Designing a minibinder against a Sphingomonadales glycosyltransferase domain protein

Our target is an alpha 1,4-glycosyltransferase domain-containing protein from Sphingomonadales, possibly just one domain of it. The site combines a largely hydrophobic surface of helices and loops with a strand whose backbone is open to hydrogen bonding.

Here is the target sequence: MPFERLLRYRDTGSVALGANLWRIELLAAGLGCWVDMDFIFLRPLAFDKPYIFGWEHENWINNAVLYAPKGSQMVRDLQEIPKANRRPPWWGPKRSMEFYWRRFREGRMDLEDYPWGTFSAGLVTHVVKKNQLQNYSQPPEVFYPVRWSEARLLYGPTEGIEQKLTSETRAVHMWHSRLEGLRDKRPPAGSYIEKMCAQFGV

And here is our starting design, an 86-residue minibinder: MSLWLLILSLRAIIKALEFPEVELISKEVLNNDDSEFDDDADYDGGVLIKPDGENKTVKVRIFRDSYKGGDVFKHKYKLIFRAKPS

Folding the sequences together gives this model.
């Protein structure tokens, strides 16, 4: 997202600036489990646990499927850490140095000054670990059987995707941003996307 | 994002609700900018799913924003589904 678009969306109260922060406020209001608009659910989403989220890979809990109870410490932390005007604890050395340099020059950082995506999986992963909620996180095969780097395989043969699915898989995340150049075209014959369109009457 | 991918995702999410069969009983448009449904727009947003076991319903709130030329166009819907009587 260009910086200009981020600032413009701030002025309108847009989801784009705070897309990750927006979902946190909706969770805080008790409005339900958040699901990104680029998911295909193959099996029902279960509401038998108080927290719903999953590992994208061994070090990242993605925020594309996200539930925490209204009033929980997790939701309070998700709301407050972005506002603290502090180095995000999940940043590496380069971003940490850039943060301290900018704060030295300007005295603080507003939410709008953070790079796009700062408060996404990194924030969720940090908060889950801080609150010792890792045991609720589903393994990657449940919500994220297709990795970010593999997203374009969705437009390849169905077997390439289906071999990644297990009896535990509930959903496939499409990683919409990785599909540039493909996502505005009709699904190729024999592709997983074609099969899903047929299955869901698209 | 292409409109058909958006429709695919919405249908797949709604079908993932934990009911053997559901029916739409209420649709409320919370906000929809009239002029801005566009196949060329980028889309971002999500769906909020909230079961209500007492009423045997599931509330689904759809938050969809489209982005074109630095502008944001908001589309917000509330859908209520109920399990069909057996």
């Amino acid at each position: 997202m260009p910086f200009e678009r981020l600032l413009r969306y701030r002025d309108t109260g847009s989801v784009a600036l705070g897309a990750n922060l927006w979902r946190i406020e909706l969770l805080a209001a008790g409005l339900g489990c958040w699901v990104d608009m680029d998911f295909i659910f193959l099996r029902p989403l279960a509401f038998d646990k108080p927290y719903i989220f999953g590992w994208e890979h061994e070090n990242w809990i993605n925020n594309a499927v996200l539930y925490a109870p209204k009033g929980s410490q997790m939701v309070r932390d998700l709301q407050e850490i972005p506002k603290a005007n502090r180095r995000p604890p999940w940043w590496g050395p380069k971003r940490s140095m850039e943060f301290y340099w900018r704060r030295f020059r300007e005295g603080r950082m507003d939410l709008e000054d953070y790079p796009w995506g700062t408060f996404s999986a990194g924030l969720v992963t940090h908060v889950v670990k801080k609150n010792q909620l890792q045991n609720y996180s589903q393994p990657p095969e449940v919500f994220y059987p297709v990795r970010w780097s593999e997203a374009r395989l969705l437009y390849g043969p169905t077997e390439g995707i289906e071999q990644k699915l297990t009896s535990e898989t509930r959903a496939v995340h499409m990683w919409h941003s990785r599909l540039e150049g493909l996502r505005d075209k009709r699904p190729p014959a024999g592709s997983y996307i074609e099969k899903m369109c047929a299955q869901f009457g698209v | 994002m292409s409109l058909w991918l958006l429709i695919l995702s919405l249908r797949a999410i709604i079908k993932a609700l934990e009911f053997p069969e559901v029916e739409l009983i209420s649709k409320e448009v919370l906000n929809n900018d009239d002029s801005e449904f566009d196949d060329d727009a980028d889309y971002d947003g999500g769906v909020l799913i909230k079961p209500d076991g007492e009423n045997k319903t599931v509330k689904v709130r759809i938050f969809r924003d489209s982005y074109k030329g630095g502008d944001v166009f908001k589309h917000k819907y509330k859908l209520i589904f109920r399990a069909k009587p057996s």

At the outset, the binder's first helix lies against target residues including Met37, Ile40, Cys197 and Phe200, while its second strand pairs with the target's backbone at Cys33, Val35 and Met37. Every structure and outcome here is a computed prediction, and none comes from an assay. Each round mutates the best design so far, which we call the working design, and is judged against it.

Round 1. We begin with Arg11 to Lys and Glu18 to Pro, and the binder ends up with far better predicted binding. On the helix, Lys11 still rests on target Phe200 and hydrogen bonds to the Gly201 backbone, though arginine's bond to the Phe200 backbone is gone. In the following loop, Pro18 settles against target Phe47, which glutamate only grazed, and binder Lys15 gains contact with target Phe41 and Leu42. A nonpolar ring plausibly suits that aromatic neighbor better than a charge does, but we cannot separate the two mutations. Both carry forward.

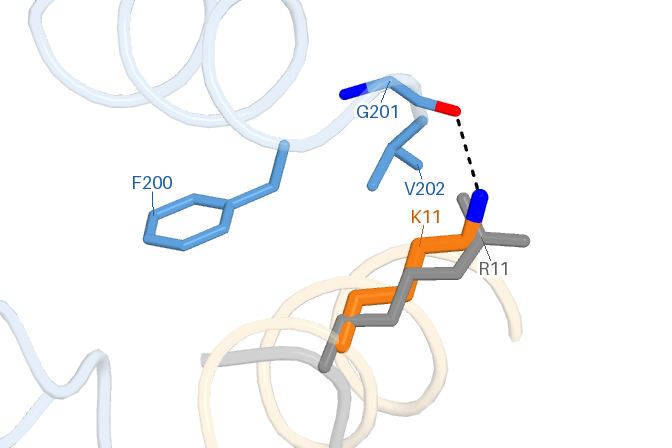
Arg11 to Lys beside target Phe200, Gly201 and Val202, with the old side chain gray, the new one orange and the target's residues blue. These views use one predicted model apiece and draw its polar contacts as dashes; a bond that most other predictions lack is treated as absent in the text.

Round 2. From the working design we build Asp44 to Leu with Ile62 to Gln, and this is predicted to be a far weaker binder. Both original strand residues only skim target Met37, with Asp44 also near target His176. The variant cannot be placed reliably on the target, so contacts do not explain the loss. One possibility is that the changes in polarity disturb the binder's own sheet. We keep neither.

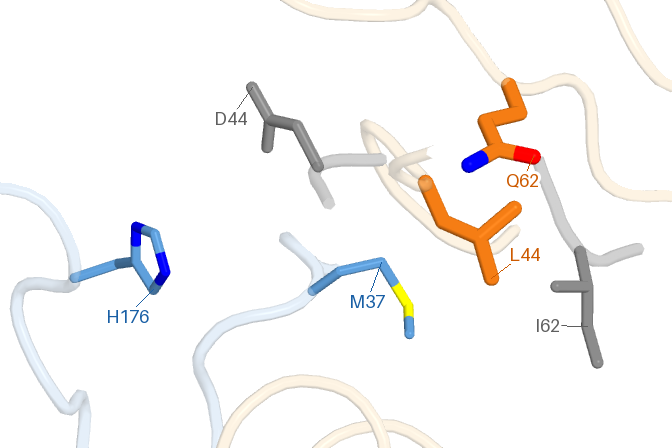
Asp44 to Leu and Ile62 to Gln, with target Met37 and His176.

Round 3. With Trp4 to Arg and Arg61 to Trp, predicted engagement of the target intensifies. On the helix, Arg4 keeps tryptophan's contacts with target Pro187 and Cys197, loses Ile193, and hydrogen bonds to the backbone of Lys185 instead of Arg183. On the third strand, Trp61 meets target Leu31, as arginine did. An aromatic ring may be the better partner for that leucine, though either mutation could account for the gain. Both join the working design.

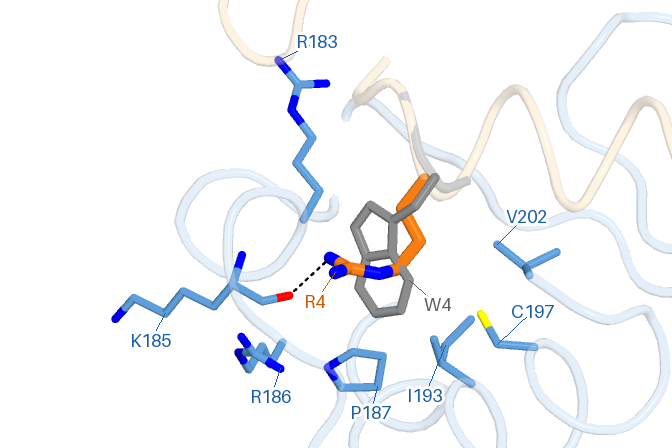
Trp4 to Arg among target Arg183, Lys185, Pro187, Ile193 and Cys197.

Round 4. As for Leu48 to Ile and Asp65 to Phe, the binder is expected to bind about as well as before. Ile48 covers the same target patch as leucine: Leu26, Leu31, Gly32 and Trp34. Phe65 gives up a salt bridge with target Arg10 for nonpolar contacts with Phe3, Leu6, Val15 and Ala19, while binder Pro18 slips off target Phe47. Gains and losses may cancel, and the working design stands.

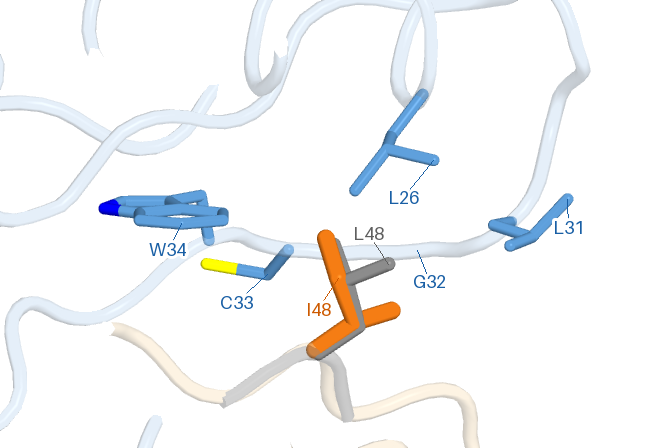
Leu48 to Ile beside target Leu26, Leu31, Gly32 and Trp34.

Round 5. We build the variant with Leu6 to Phe and Lys50 to Ala, and it is modelled as neither stronger nor weaker. Phe6 lies on target Met37 just as leucine did. Ala50 loses lysine's hydrogen bond to the backbone of target Gly30 and most of its contact with Leu31 and Gly32, which suggests that those interactions are dispensable in this pairing. Neither mutation is kept.

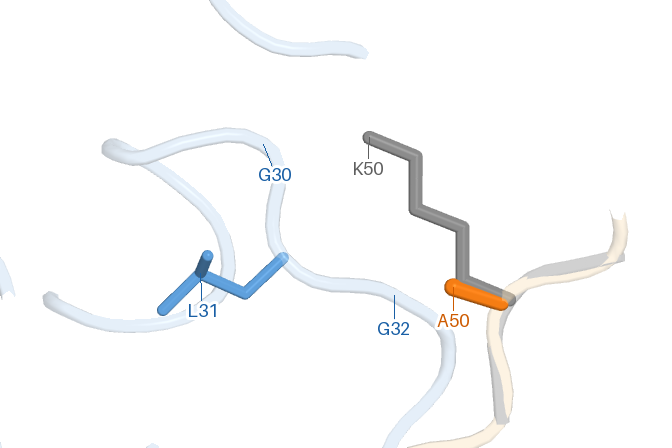
Lys50 to Ala beside target Gly30, Leu31 and Gly32.

Round 6. With Ile13 to Val and Asp65 to Glu, computed engagement persists essentially unchanged. The shorter Val13 no longer reaches target Phe41. Glu65 keeps the negative charge yet loses the salt bridge to target Arg10, and only brushes Val15. Even conservative mutations can remove contacts, here at no evident cost. We stay with the working design.

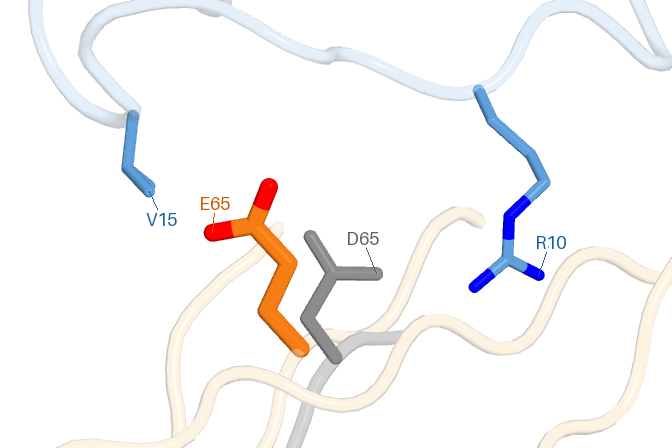
Asp65 to Glu with target Arg10 and Val15.

Round 7. As for Gly53 to Phe and Arg64 to Ile, the binder ends up with better predicted binding. Glycine made no lasting contact, whereas Phe53 reaches from its loop to target Phe47, joining binder Pro18, Ile49 and Pro51 around that ring. Ile64 largely gives up arginine's contact with target Met37, while binder Ser9 and Val47 close in on that methionine and binder Phe63 gains target Trp34. Fuller coverage of Phe47 is an attractive explanation, but the rearrangement near Met37 could matter too. Both mutations carry forward.

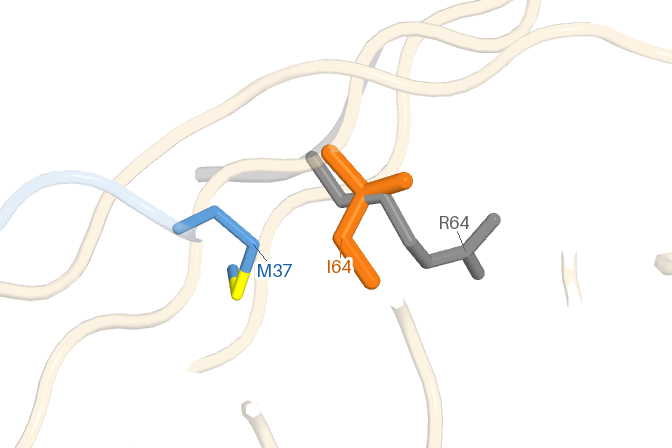
Arg64 to Ile beside target Met37.

Round 8. From this working design comes Leu10 to Tyr with Lys11 to Gln, predicted to be neither stronger nor weaker. Tyr10 has little of leucine's contact with target Met37, and Gln11 loosens lysine's hold on target Phe200 and Gly201. Binder Ser9 gains a hydrogen bond to the backbone of target Asp38, which may partly compensate. We set the pair aside.

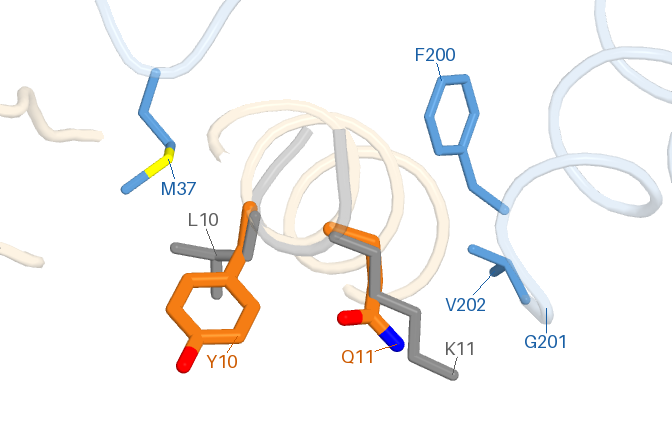
Lys11 to Gln and Leu10 to Tyr, with target Met37, Phe200, Gly201 and Val202.

Round 9. With Lys15 to Glu and Leu30 to Ile, modelled engagement holds about level. Glu15 retains target Phe200 but loses Phe41 and Leu42. On the first strand, Ile30 meets target Leu7, where leucine had no stable partner. Contact seems to be redistributed without net benefit, so neither mutation stays.

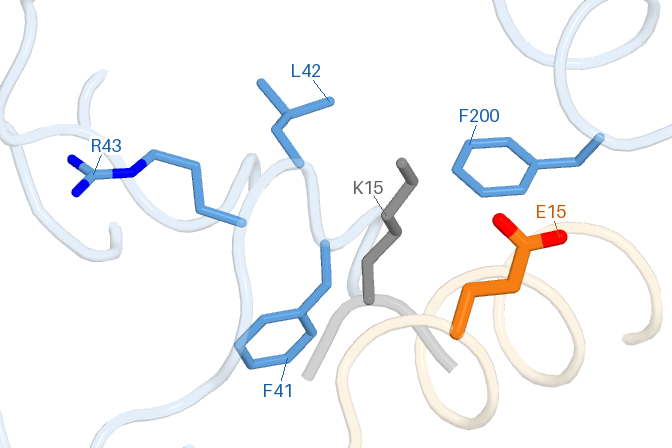
Lys15 to Glu among target Phe41, Leu42, Arg43 and Phe200.

Round 10. Given Gly45 to Arg and Leu48 to Gln, the binder ends up with much the same predicted affinity. Arg45 preserves the backbone hydrogen bond with target Met37 and adds contacts with Ala19 and Trp34. Gln48 still covers target Leu26, Leu31 and Trp34, and hydrogen bonds to the Gly32 backbone. Strand pairing works through main-chain atoms, which may be why such different side chains are tolerated. The working design is unchanged.

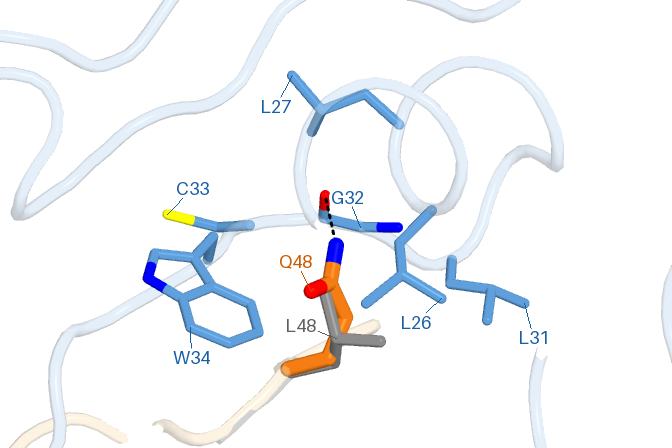
Leu48 to Gln beside target Leu26, Leu31, Gly32, Cys33 and Trp34.

Round 11. We build Arg4 to Pro with Ser9 to Ala, and the variant is computed to be neither stronger nor weaker. Pro4 leaves target Pro187 and Cys197. Ala9, having no hydroxyl, loses serine's hydrogen bonds to the backbone of target Met37 and Phe39. We might expect a penalty, and the contacts do not explain its absence. We retain Arg4 and Ser9.

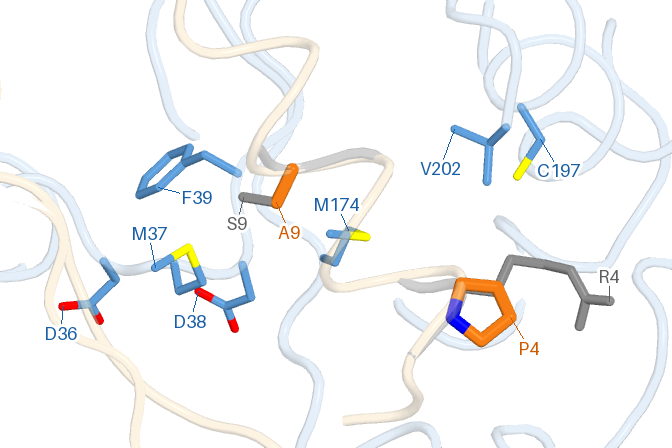
Ser9 to Ala and Arg4 to Pro, with target Met37, Phe39, Met174, Cys197 and Val202.

Round 12. With Asn31 to Gln and Lys76 to Val, predicted engagement remains much as it was. Binder position 31 has no consistent target contact either way. Val76 loses both a salt bridge to target Asp11 and a hydrogen bond to the Leu7 backbone. Polar contacts compete with water, which could explain why these seem to add little. Neither mutation goes forward.

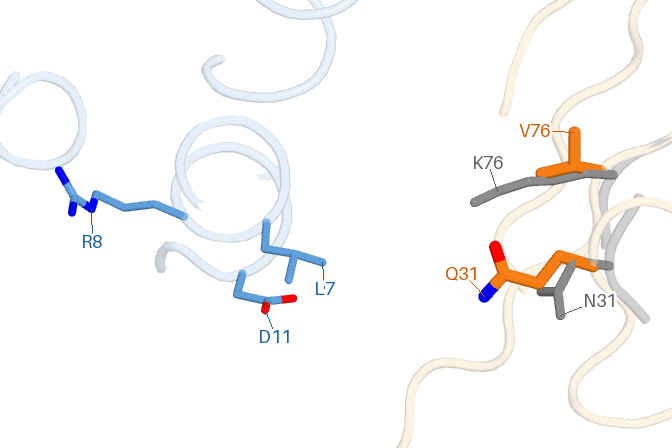
Lys76 to Val and Asn31 to Gln, with target Leu7, Arg8 and Asp11.

Round 13. As for Asp42 to Tyr and Ile49 to Leu, the binder is expected to do about as well as before. Tyr42 trades a salt bridge with target Arg183 for a hydrogen bond to His176 and contact with both, perhaps an even exchange. Leu49 maintains the backbone pairing with target Cys33 and the contact with Phe47. We keep the working design.

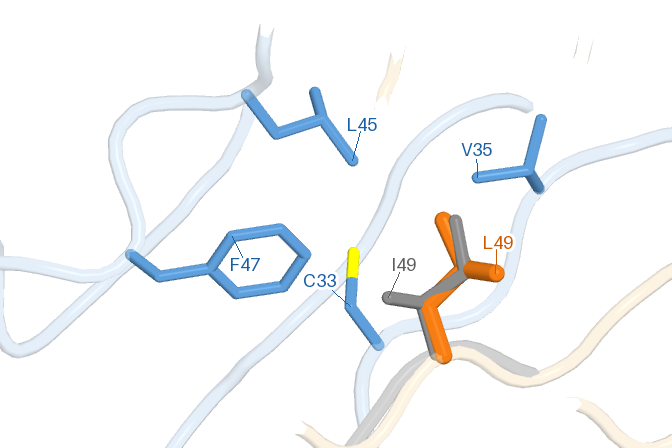
Ile49 to Leu among target Cys33, Val35, Leu45 and Phe47.

Round 14. We build Ser9 to Ala with Lys74 to Phe, and predicted binding is neither stronger nor weaker. Ala9 again forfeits the hydrogen bonds to target Met37 and Phe39. Phe74 finds no regular partner, whereas lysine bonded to the backbone of target Arg10 and leaned on Asp11. Alanine is now tolerated at position 9 in two pairings, suggesting that the hydroxyl is optional. Neither mutation is adopted.

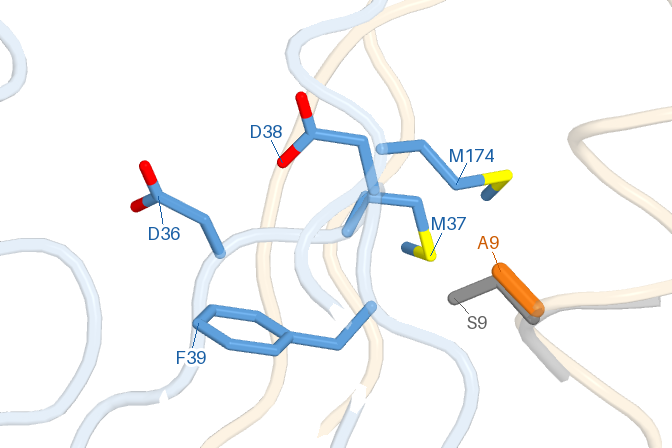
Ser9 to Ala beside target Met37, Asp38, Phe39 and Met174.

Round 15. With Leu30 to Val and Ile49 to Val, computed engagement stays roughly constant. Val30, like leucine, has no lasting target contact. Val49 still pairs with target Cys33 and touches Phe47, so isoleucine, leucine and valine all appear to serve there. The working design stands.

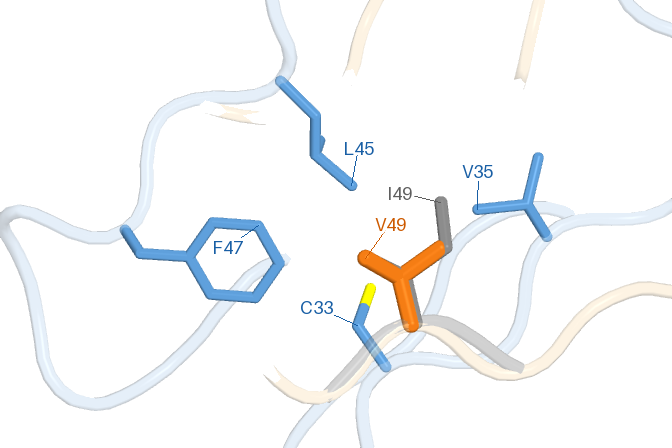
Ile49 to Val among target Cys33, Val35, Leu45 and Phe47.

Round 16. As for Leu10 to Phe and Leu30 to Met, the binder ends up with about the same predicted strength. Phe10 takes over leucine's contact with target Met37, while binder Met1 and Leu6 lose theirs. Met30 merely skirts target Glu4, Leu7 and Arg8. Extra bulk beside Met37 appears to buy nothing, and we keep neither mutation.

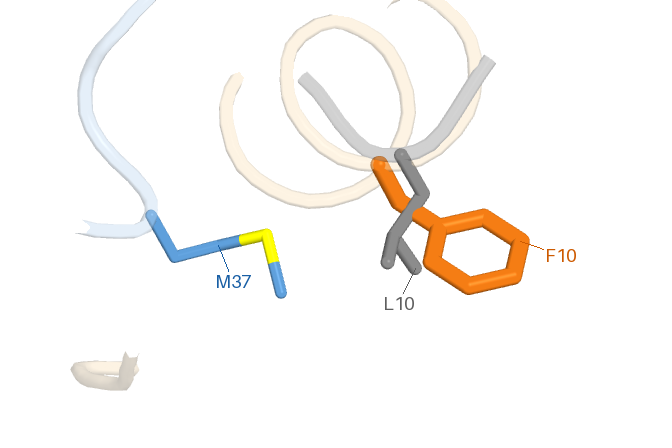
Leu10 to Phe beside target Met37.

The best design overall is therefore the one from round 7, predicted to bind far better than the start, with a confidently modelled interface. It carries Trp4 to Arg, Arg11 to Lys, Glu18 to Pro, Gly53 to Phe, Arg61 to Trp and Arg64 to Ile.

Here is its sequence: MSLRLLILSLKAIIKALPFPEVELISKEVLNNDDSEFDDDADYDGGVLIKPDFENKTVKVWIFIDSYKGGDVFKHKYKLIFRAKPS

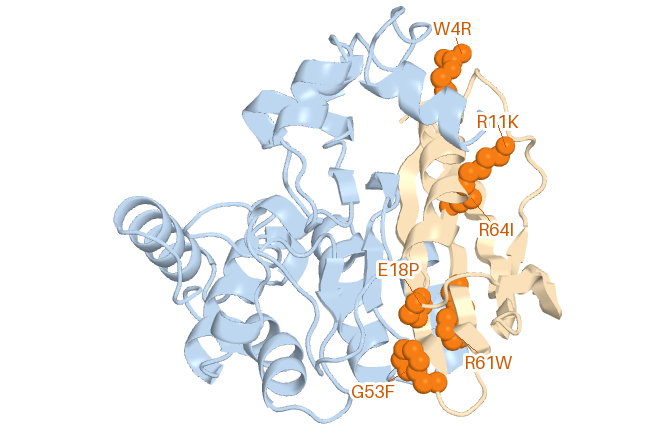
The whole final complex, with the target pale blue, the binder pale orange and the side chains that differ from the start as orange spheres.

So what does this target want from a binder? The predictions favor a helix with a nonpolar face alongside a paired strand. On the helix, binder Leu8 and the small Ala12 sit against target Ile40 and Phe200, and binder Ala16 meets target Phe41 and Leu45. On the strand, binder positions 45, 47 and 49 bond to the backbone of target Met37, Val35 and Cys33. Positions 8, 12, 16 and 47 are never mutated, so the case for them rests on the modelled structure alone.

Around target Phe47, the predictions favor nonpolar cover from the binder: proline at 18, a branched aliphatic residue at 49 and phenylalanine at 53. They also favor tryptophan at 61, against target Leu31, along with Arg4, Lys11 and Ile64. Each gain comes from a pair of mutations, so no single one can claim the credit.

The predictions are much less particular about the binder's polar contacts at 9, 42, 50, 65, 74 and 76, and show no reward for aromatic bulk at 6 or 10. What they clearly disfavor is leucine at 44 together with glutamine at 62. The cautious choice is to avoid that pair and keep binder Asp44 and Ile62, however little of the target they touch.